# Refining a minibinder against a bacterial VOC domain-containing protein

The starting design is an 85-residue minibinder set against a bacterial VOC domain-containing protein. Every structure and binding effect here is predicted by computer rather than measured.

Target: MRMNFQHLGLTVAEESDIREFYQDILKMDIQREFTLNRRQARQIFNEDRDIKIVVGTIGDLSVELFMADEKCKTVCEHVCISVADRQAVIDACQANNFPITIIERKPFDIVFIRDKTGNLFEIKEEE

Starting design: GIDTPGEMEAFIQRVAARVKREFPDISDRHAYFIGEQILYVFRNFDFREPIKLRYIHDGKAYHFLLRRDKNGEPQIKMRMEILPQ

Here is the predicted structure of the unmutated complex.
Amino acid sequence: MRMNFQHLGLTVAEESDIREFYQDILKMDIQREFTLNRRQARQIFNEDRDIKIVVGTIGDLSVELFMADEKCKTVCEHVCISVADRQAVIDACQANNFPITIIERKPFDIVFIRDKTGNLFEIKEEE
Amino acid sequence: GIDTPGEMEAFIQRVAARVKREFPDISDRHAYFIGEQILYVFRNFDFREPIKLRYIHDGKAYHFLLRRDKNGEPQIKMRMEILPQ
């Protein structure tokens, strides 16, 4: 029996994160966007508002960004991504004022980055 | 403990409150993010040695030294530095 990953859904409360974080730092290739009207959103998600959804990919990862006023609280939830040059990602986040957490460990530090909404990504160097 | 959602939220809020008292210019949002990351460390690491954590945002680095005391209770020391341009 084989499970296939379909996509990752993230809530984004800051419109600027789409360009500044997902496109500029994570290199998301935006493929489409659409809006569920209030009736559709109520039926599908039990939300009484229009919902803008941005769909694309980060490398091989299919991603859906759901625009909302704020993210529901979750603790320690994160996605782990391998990149060719981790320091370049760290430098870009620092230059563009996205939060970085570094936990000192041997042999390698653990690095997390966040968008402005607080969506958490662990960044590892490719082997 | 810090095993249930309620306990975890209470821990995050206590750390966030302390961060805001120590560094009054930090926003509620970033103090909360720091609380989450510190909780992550206390939940996922053994403490054979103290653990150093840095949170970098807005030209500042917030440094945390994390350890467990003899009773196993979380202990946190914190300082902030302004990063060079």

The binder's second helix lies across a target sheet. Its Q37, Y40 and V41 meet a largely nonpolar patch formed by target T101, I103, F112 and L120, while its E36 forms a salt bridge with target R114. The binder's first strand, including residues 52 to 57, runs alongside target I100 to E104, joined by backbone hydrogen bonds.

Each design below adds binder substitutions to the running best, initially the starting design.

## L53M and D58N

This form is predicted to perform on a par with the running best, and is set aside. M53 covers target T101 and I103 as leucine did. N58 loses a backbone hydrogen bond to target N97, suggesting that this bond is dispensable.

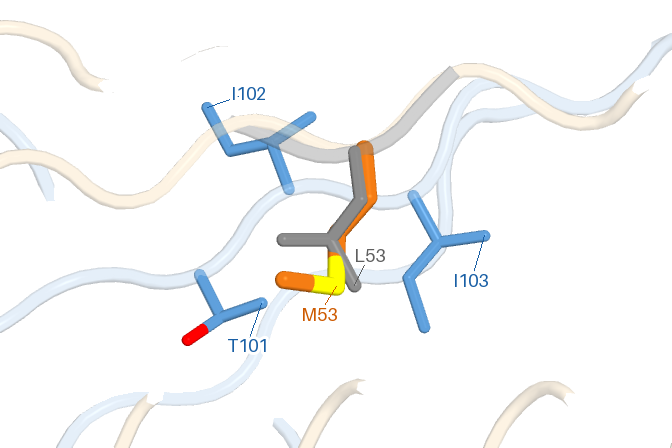
L53M beside target T101, I102 and I103, with the old side chain gray, the new one orange and target residues blue. Here and below, any dashes link polar atoms that lie close in one sampled model; the text counts only contacts that most of the models share.

## R29W and Q37M

Predicted affinity improves, making this the running best. W29 gives up a salt bridge with target E14 but still hydrogen-bonds to the backbone of target K116. M37 trades a hydrogen bond to target R114 for contact with F112, and flexible, nonpolar methionine plausibly suits that patch. Binder E36 also gains a hydrogen bond to the backbone of target C76. Neither substitution can be credited separately.

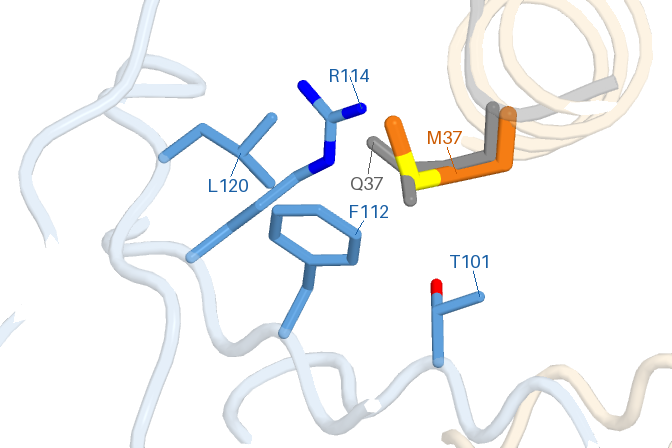
Q37M with target T101, F112, R114 and L120.

## I12Q, Y32D and K52R

These substitutions are expected to make the binder less potent, and are dropped. Q12 no longer rests against target V75, D32 leaves target K73, and binder E36 loses its hold on target V75 and C76. R52 keeps lysine's contacts with target E104, so the likely cost lies around the target's K73 to C76 loop.

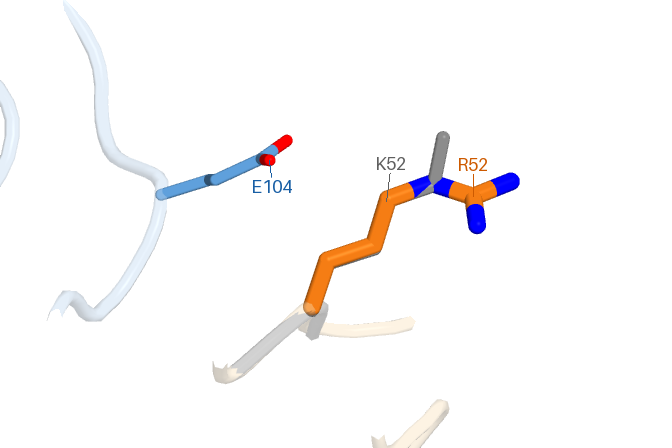
K52R next to target E104.

## L53F, R54N and H57F

This design performs worse than the running best in prediction. F53 loses target I103, N54 replaces the salt bridge to target E104 with a hydrogen bond, and F57 cannot hydrogen-bond to the backbone of target N97. Binder I56 also leaves target Q94. Several small losses along the strand may add up.

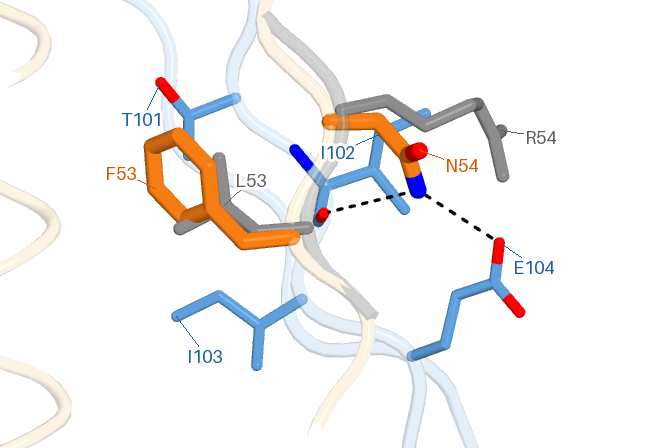
R54N and L53F along target T101 to E104.

## W29L and I82P

Computed affinity is retained, and the running best stands. L29 only grazes target K116, having no donor for tryptophan's hydrogen bond, so that bond seems to matter little. Position 82 has no lasting contact with the target as either residue.

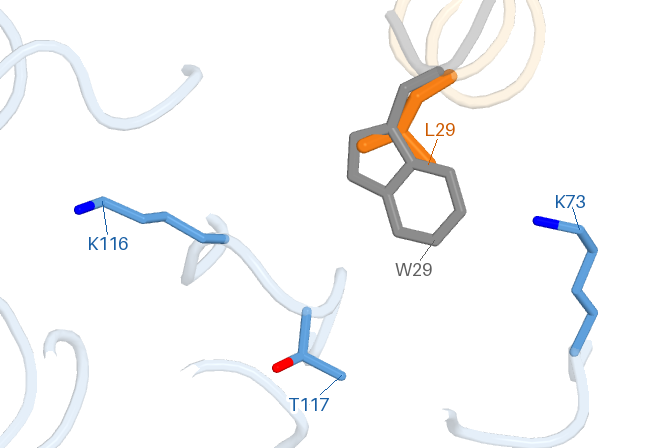
W29L near target K73, K116 and T117.

## Y32W and R54I

The pair leaves the binder neither more nor less potent in prediction, and is not adopted. W32 leans against target K73 as tyrosine did. I54 loses the salt bridge to target E104 but preserves the backbone bond to I102. Isoleucine favors strands, which may compensate.

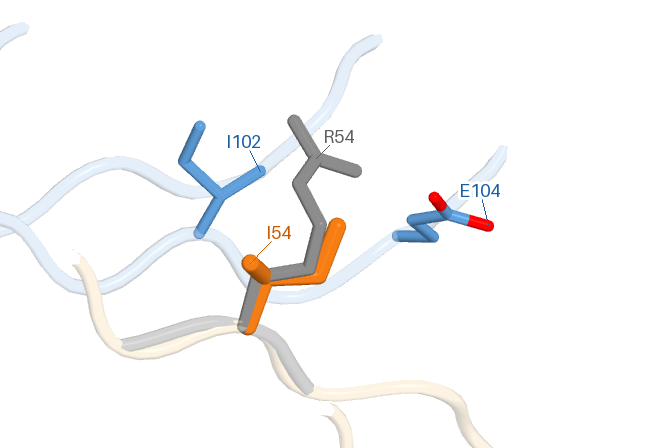
R54I opposite target I102 and E104.

## I51W and L83A

Modelled binding is level with the running best, which stays. The larger W51 reaches target I103 and R105, but binder F45 loses R105, so contact may simply be redistributed. A83, like leucine, only brushes target Q94, although binder P84 gains a backbone hydrogen bond there.

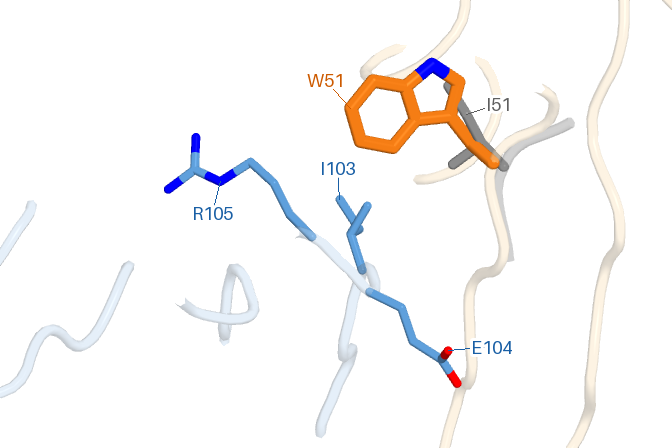
I51W with target I103, E104 and R105.

## Y32D, L39Y and I56A

Predicted affinity diminishes, and the design is discarded. Y39 gains target V75 and C76, but binder E36 loses C76 and D32 sits clear of the target. A56 keeps its backbone bond to target I100 yet is too small to fill the space against Q94 and I100. Any of these losses could contribute.

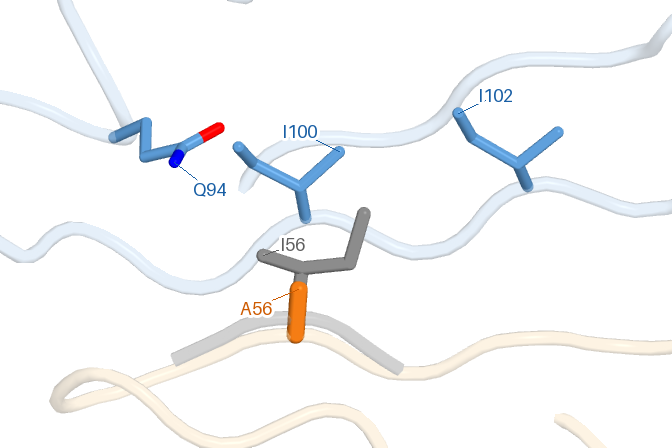
I56A beside target Q94, I100 and I102.

## H30D, M37Q and F45H

Expected potency is essentially unchanged, so the running best remains. D30 loses target P99, and H45 exchanges contact with target I110 for a hydrogen bond to R105. Q37 touches the same patch as methionine and restores the bond to target R114, suggesting that position 37 does not strictly need a nonpolar residue.

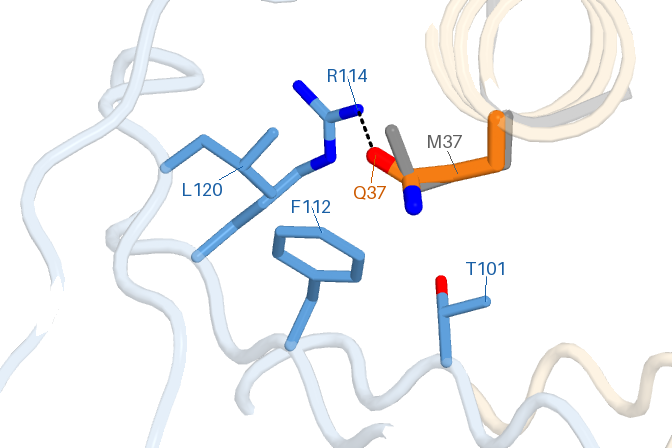
M37Q among target T101, F112, R114 and L120.

## W29F and Y32F

This form is predicted to bind less well than the running best. F29 drifts free of the target, and F32 still meets target K73. Losing the bond to target K116 was tolerated with leucine, so the likelier cause is that binder E36 loses target V75 and its hydrogen bond to C76.

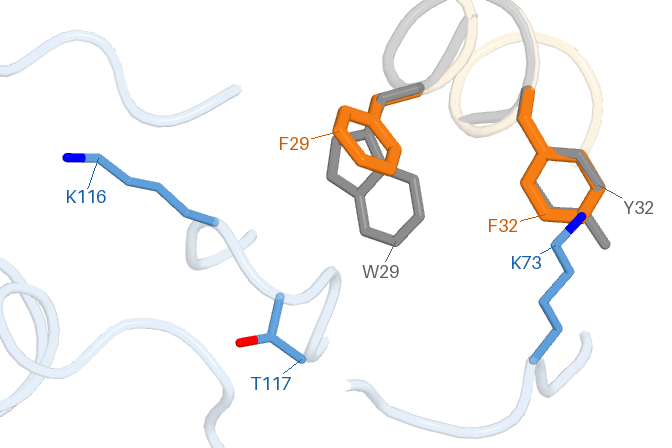
W29F and Y32F near target K73, K116 and T117.

## E36F, R54N and H57Q

Computed affinity falls, and none of these is kept. F36 touches target V75 and L120 but can neither pair with R114 nor hydrogen-bond to C76. N54 again forfeits the salt bridge to target E104, and Q57 loses target N97. The added nonpolar contact apparently cannot repay these losses.

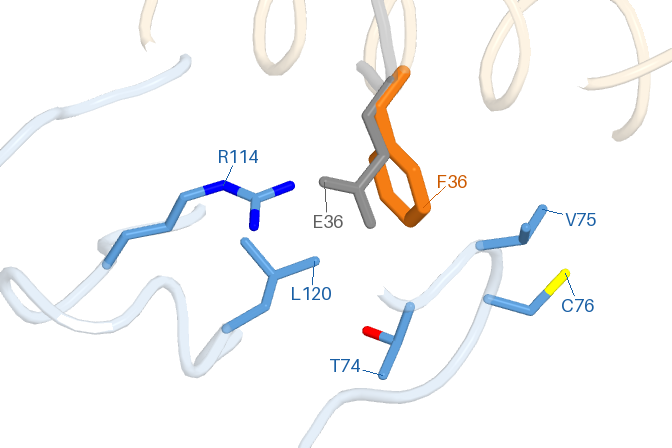
E36F with target T74, V75, C76, R114 and L120.

## F33N, F45L and H57F

Together these render the binder more potent in prediction, and all enter the running best. N33 adds a hydrogen bond to target R114, while binder W29 now nestles against target P99, R114 and K116, perhaps using room that F33 vacated. L45 keeps target I110, and F57 lies against target N97 and P99. H57F also appeared in a design predicted to be weaker, so its own contribution is uncertain.

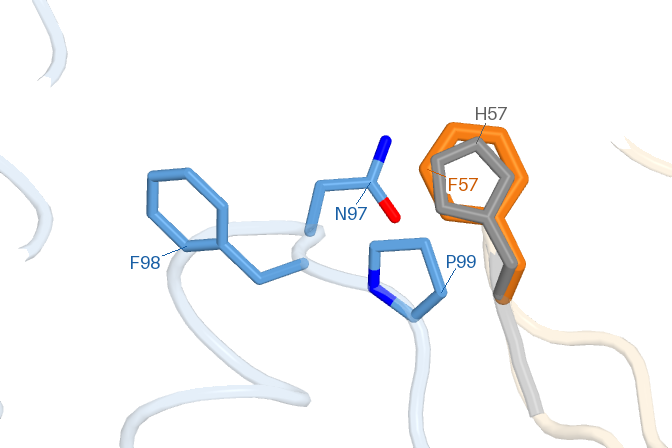
H57F alongside target N97, F98 and P99.

## Y32E and D58G

This design is predicted to outperform the running best and replaces it. E32 forms a salt bridge with target K73, where tyrosine merely rested. Aspartate formed no such bridge in either earlier design, suggesting that glutamate's extra reach matters as well as its charge. G58 gives up the backbone bond to target N97, and binder D46 gains one to target R105.

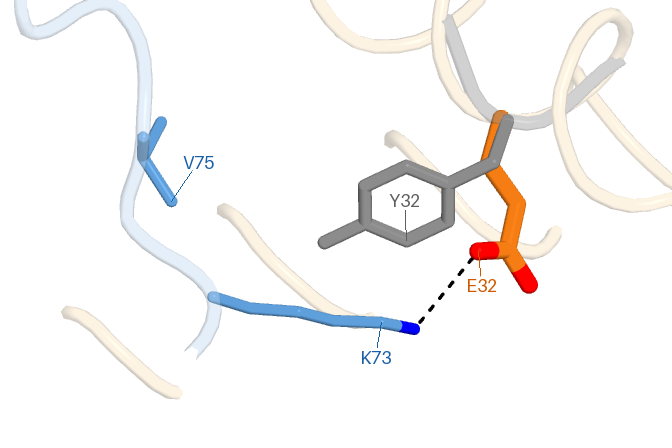
Y32E with target K73 and V75.

## K52M and G58L

Modelled affinity is lower, so neither is retained. M52 keeps lysine's contacts with target E104, and L58 adds contact with target N97. The contacts do not explain the decline, though removing a positive charge beside E104 or a flexible loop glycine might.

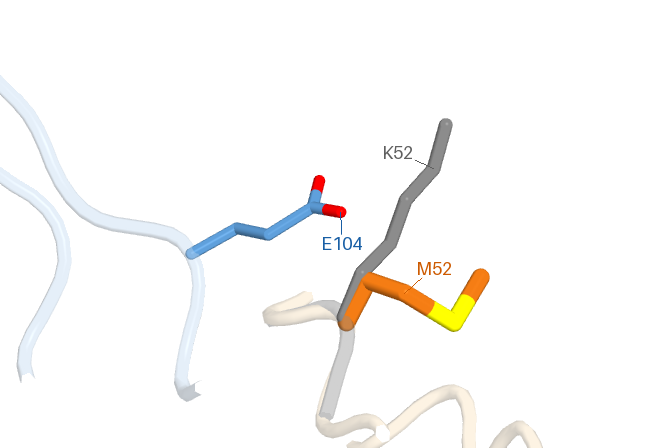
K52M next to target E104.

## E36Q, L39A and R54H

Predicted potency drops below the running best. Q36 and H54 turn the salt bridges with target R114 and E104 into hydrogen bonds, and Q36 shifts from target C76 toward T74. The bridge from binder E32 to target K73 also disappears, while A39 stays marginal to target V75. Neutral look-alikes seem to be poor replacements for this set of charge pairs.

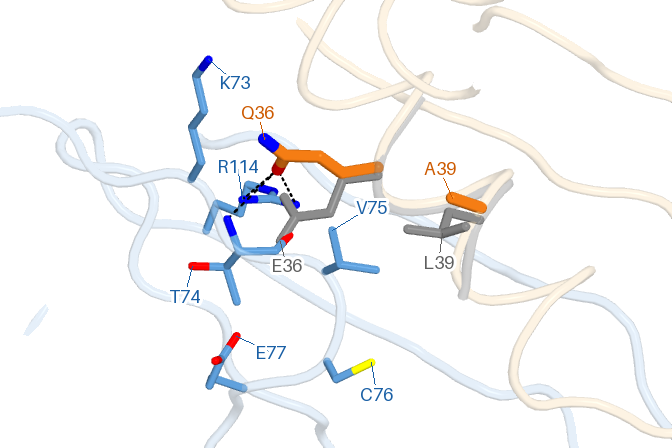
E36Q and L39A near target K73 to E77 and R114.

## L39M, K52N and Y55L

This form is computed to perform worse, and is set aside. M39 gains target V75, and N52 keeps its contacts with target E104. However, L55 leaves target P99, and binder N33 loses its bond to target R114. Aromatic rings stack well against proline, which may explain part of the cost.

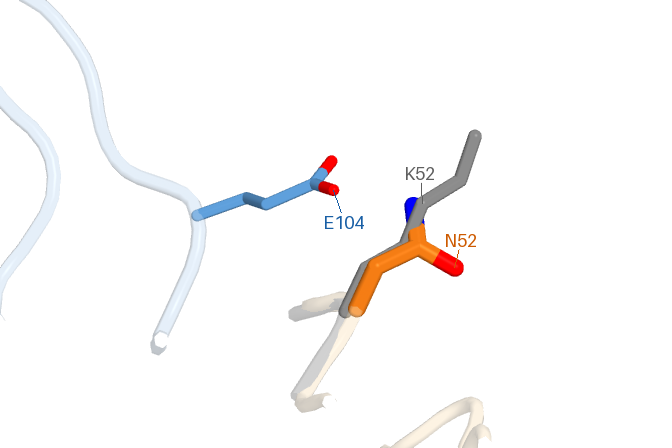
K52N next to target E104.

## E36Y and L45V

Expected affinity declines relative to the running best. Y36 makes broad contact, including hydrogen bonds to the backbone of target C76 and E77, but the salt bridge to R114 is gone. Binder W29 and N33 also lose interactions with that arginine. The shorter V45 scarcely reaches target R105 and I110.

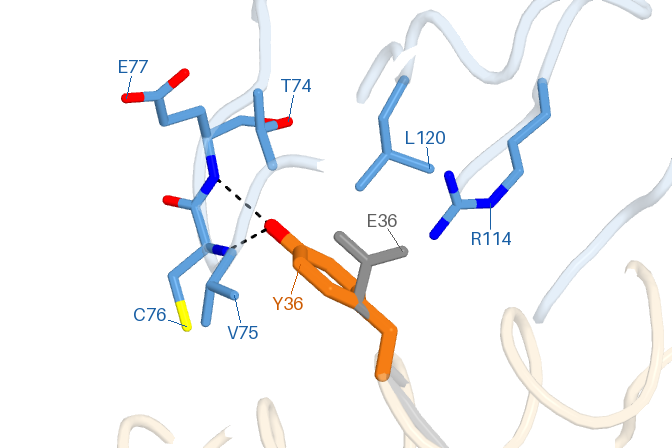
E36Y with target T74 to E77, R114 and L120.

## N33E and V41F

These make the binder far less potent in prediction, and are discarded. E33 loses the hydrogen bond to target R114 and forms no salt bridge despite its charge. F41 adds target F112, but binder W29 loses target P99, R114 and K116. Two larger side chains may unseat the helix, though their effects cannot be separated.

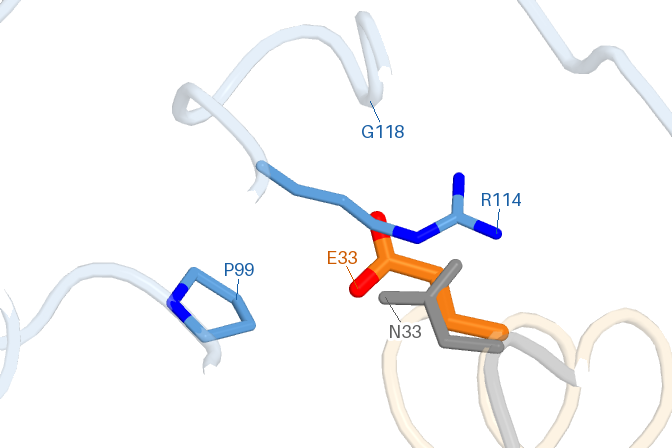
N33E near target P99, R114 and G118.

## I12L and E36L

Modelled binding is weaker than for the running best. L12 loses target V75, and L36 touches V75 at the expense of C76 and R114. Binder E32, N33 and W29 also lose interactions with target K73 or R114, suggesting that E36 supports its neighbors.

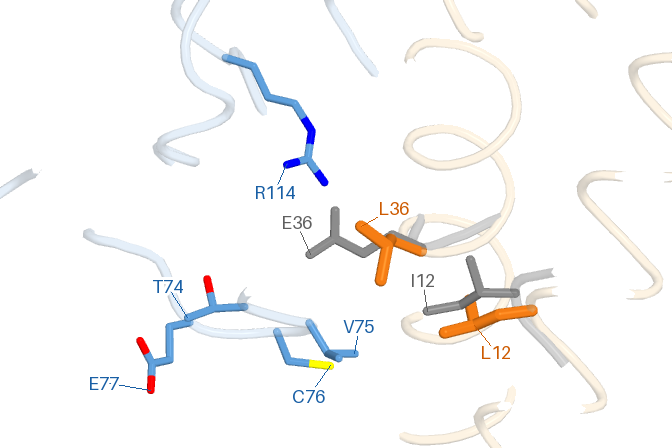
E36L and I12L near target T74 to E77 and R114.

## The final design

The best design overall carries R29W, Y32E, F33N, Q37M, F45L, H57F and D58G. It is predicted to bind far better than the start, with a confidently modelled interface.

Final design: GIDTPGEMEAFIQRVAARVKREFPDISDWHAENIGEMILYVFRNLDFREPIKLRYIFGGKAYHFLLRRDKNGEPQIKMRMEILPQ

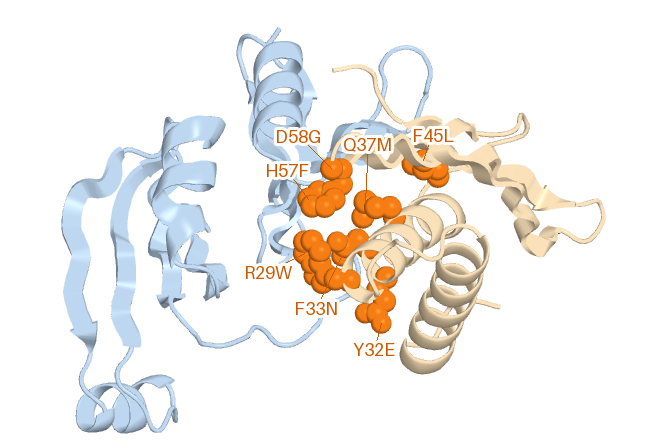
The final complex, with the target pale blue, the binder pale orange and side chains that differ from the start as orange spheres.

## What this target wants

Since substitutions always came in groups, preferences at single positions are inferences. The predictions most consistently favor glutamate at binder position 36, linking target R114 to the C76 backbone. Around it, they favor a compact polar residue at 33, tryptophan at 29, and glutamate at 32 to reach target K73.

The target's nonpolar patch is covered by binder M37, Y40, V41 and L53, though glutamine at 37 and methionine at 53 appear tolerated. The favored design also has I12 against target V75 and L45 against target I110. Along the paired strand, it keeps the backbone bonds from binder 52, 54 and 56, with K52 and R54 beside target E104, nonpolar bulk at 56, and aromatic rings at 55 and 57 against target P99.

The predictions argue against replacing binder E36, I12 or K52, placing aspartate at 32, or enlarging 33 and 41 together. Extra contact at 39 or 51 brings no predicted gain in these combinations, and new contacts seem a poor trade for disturbing the network around target R114.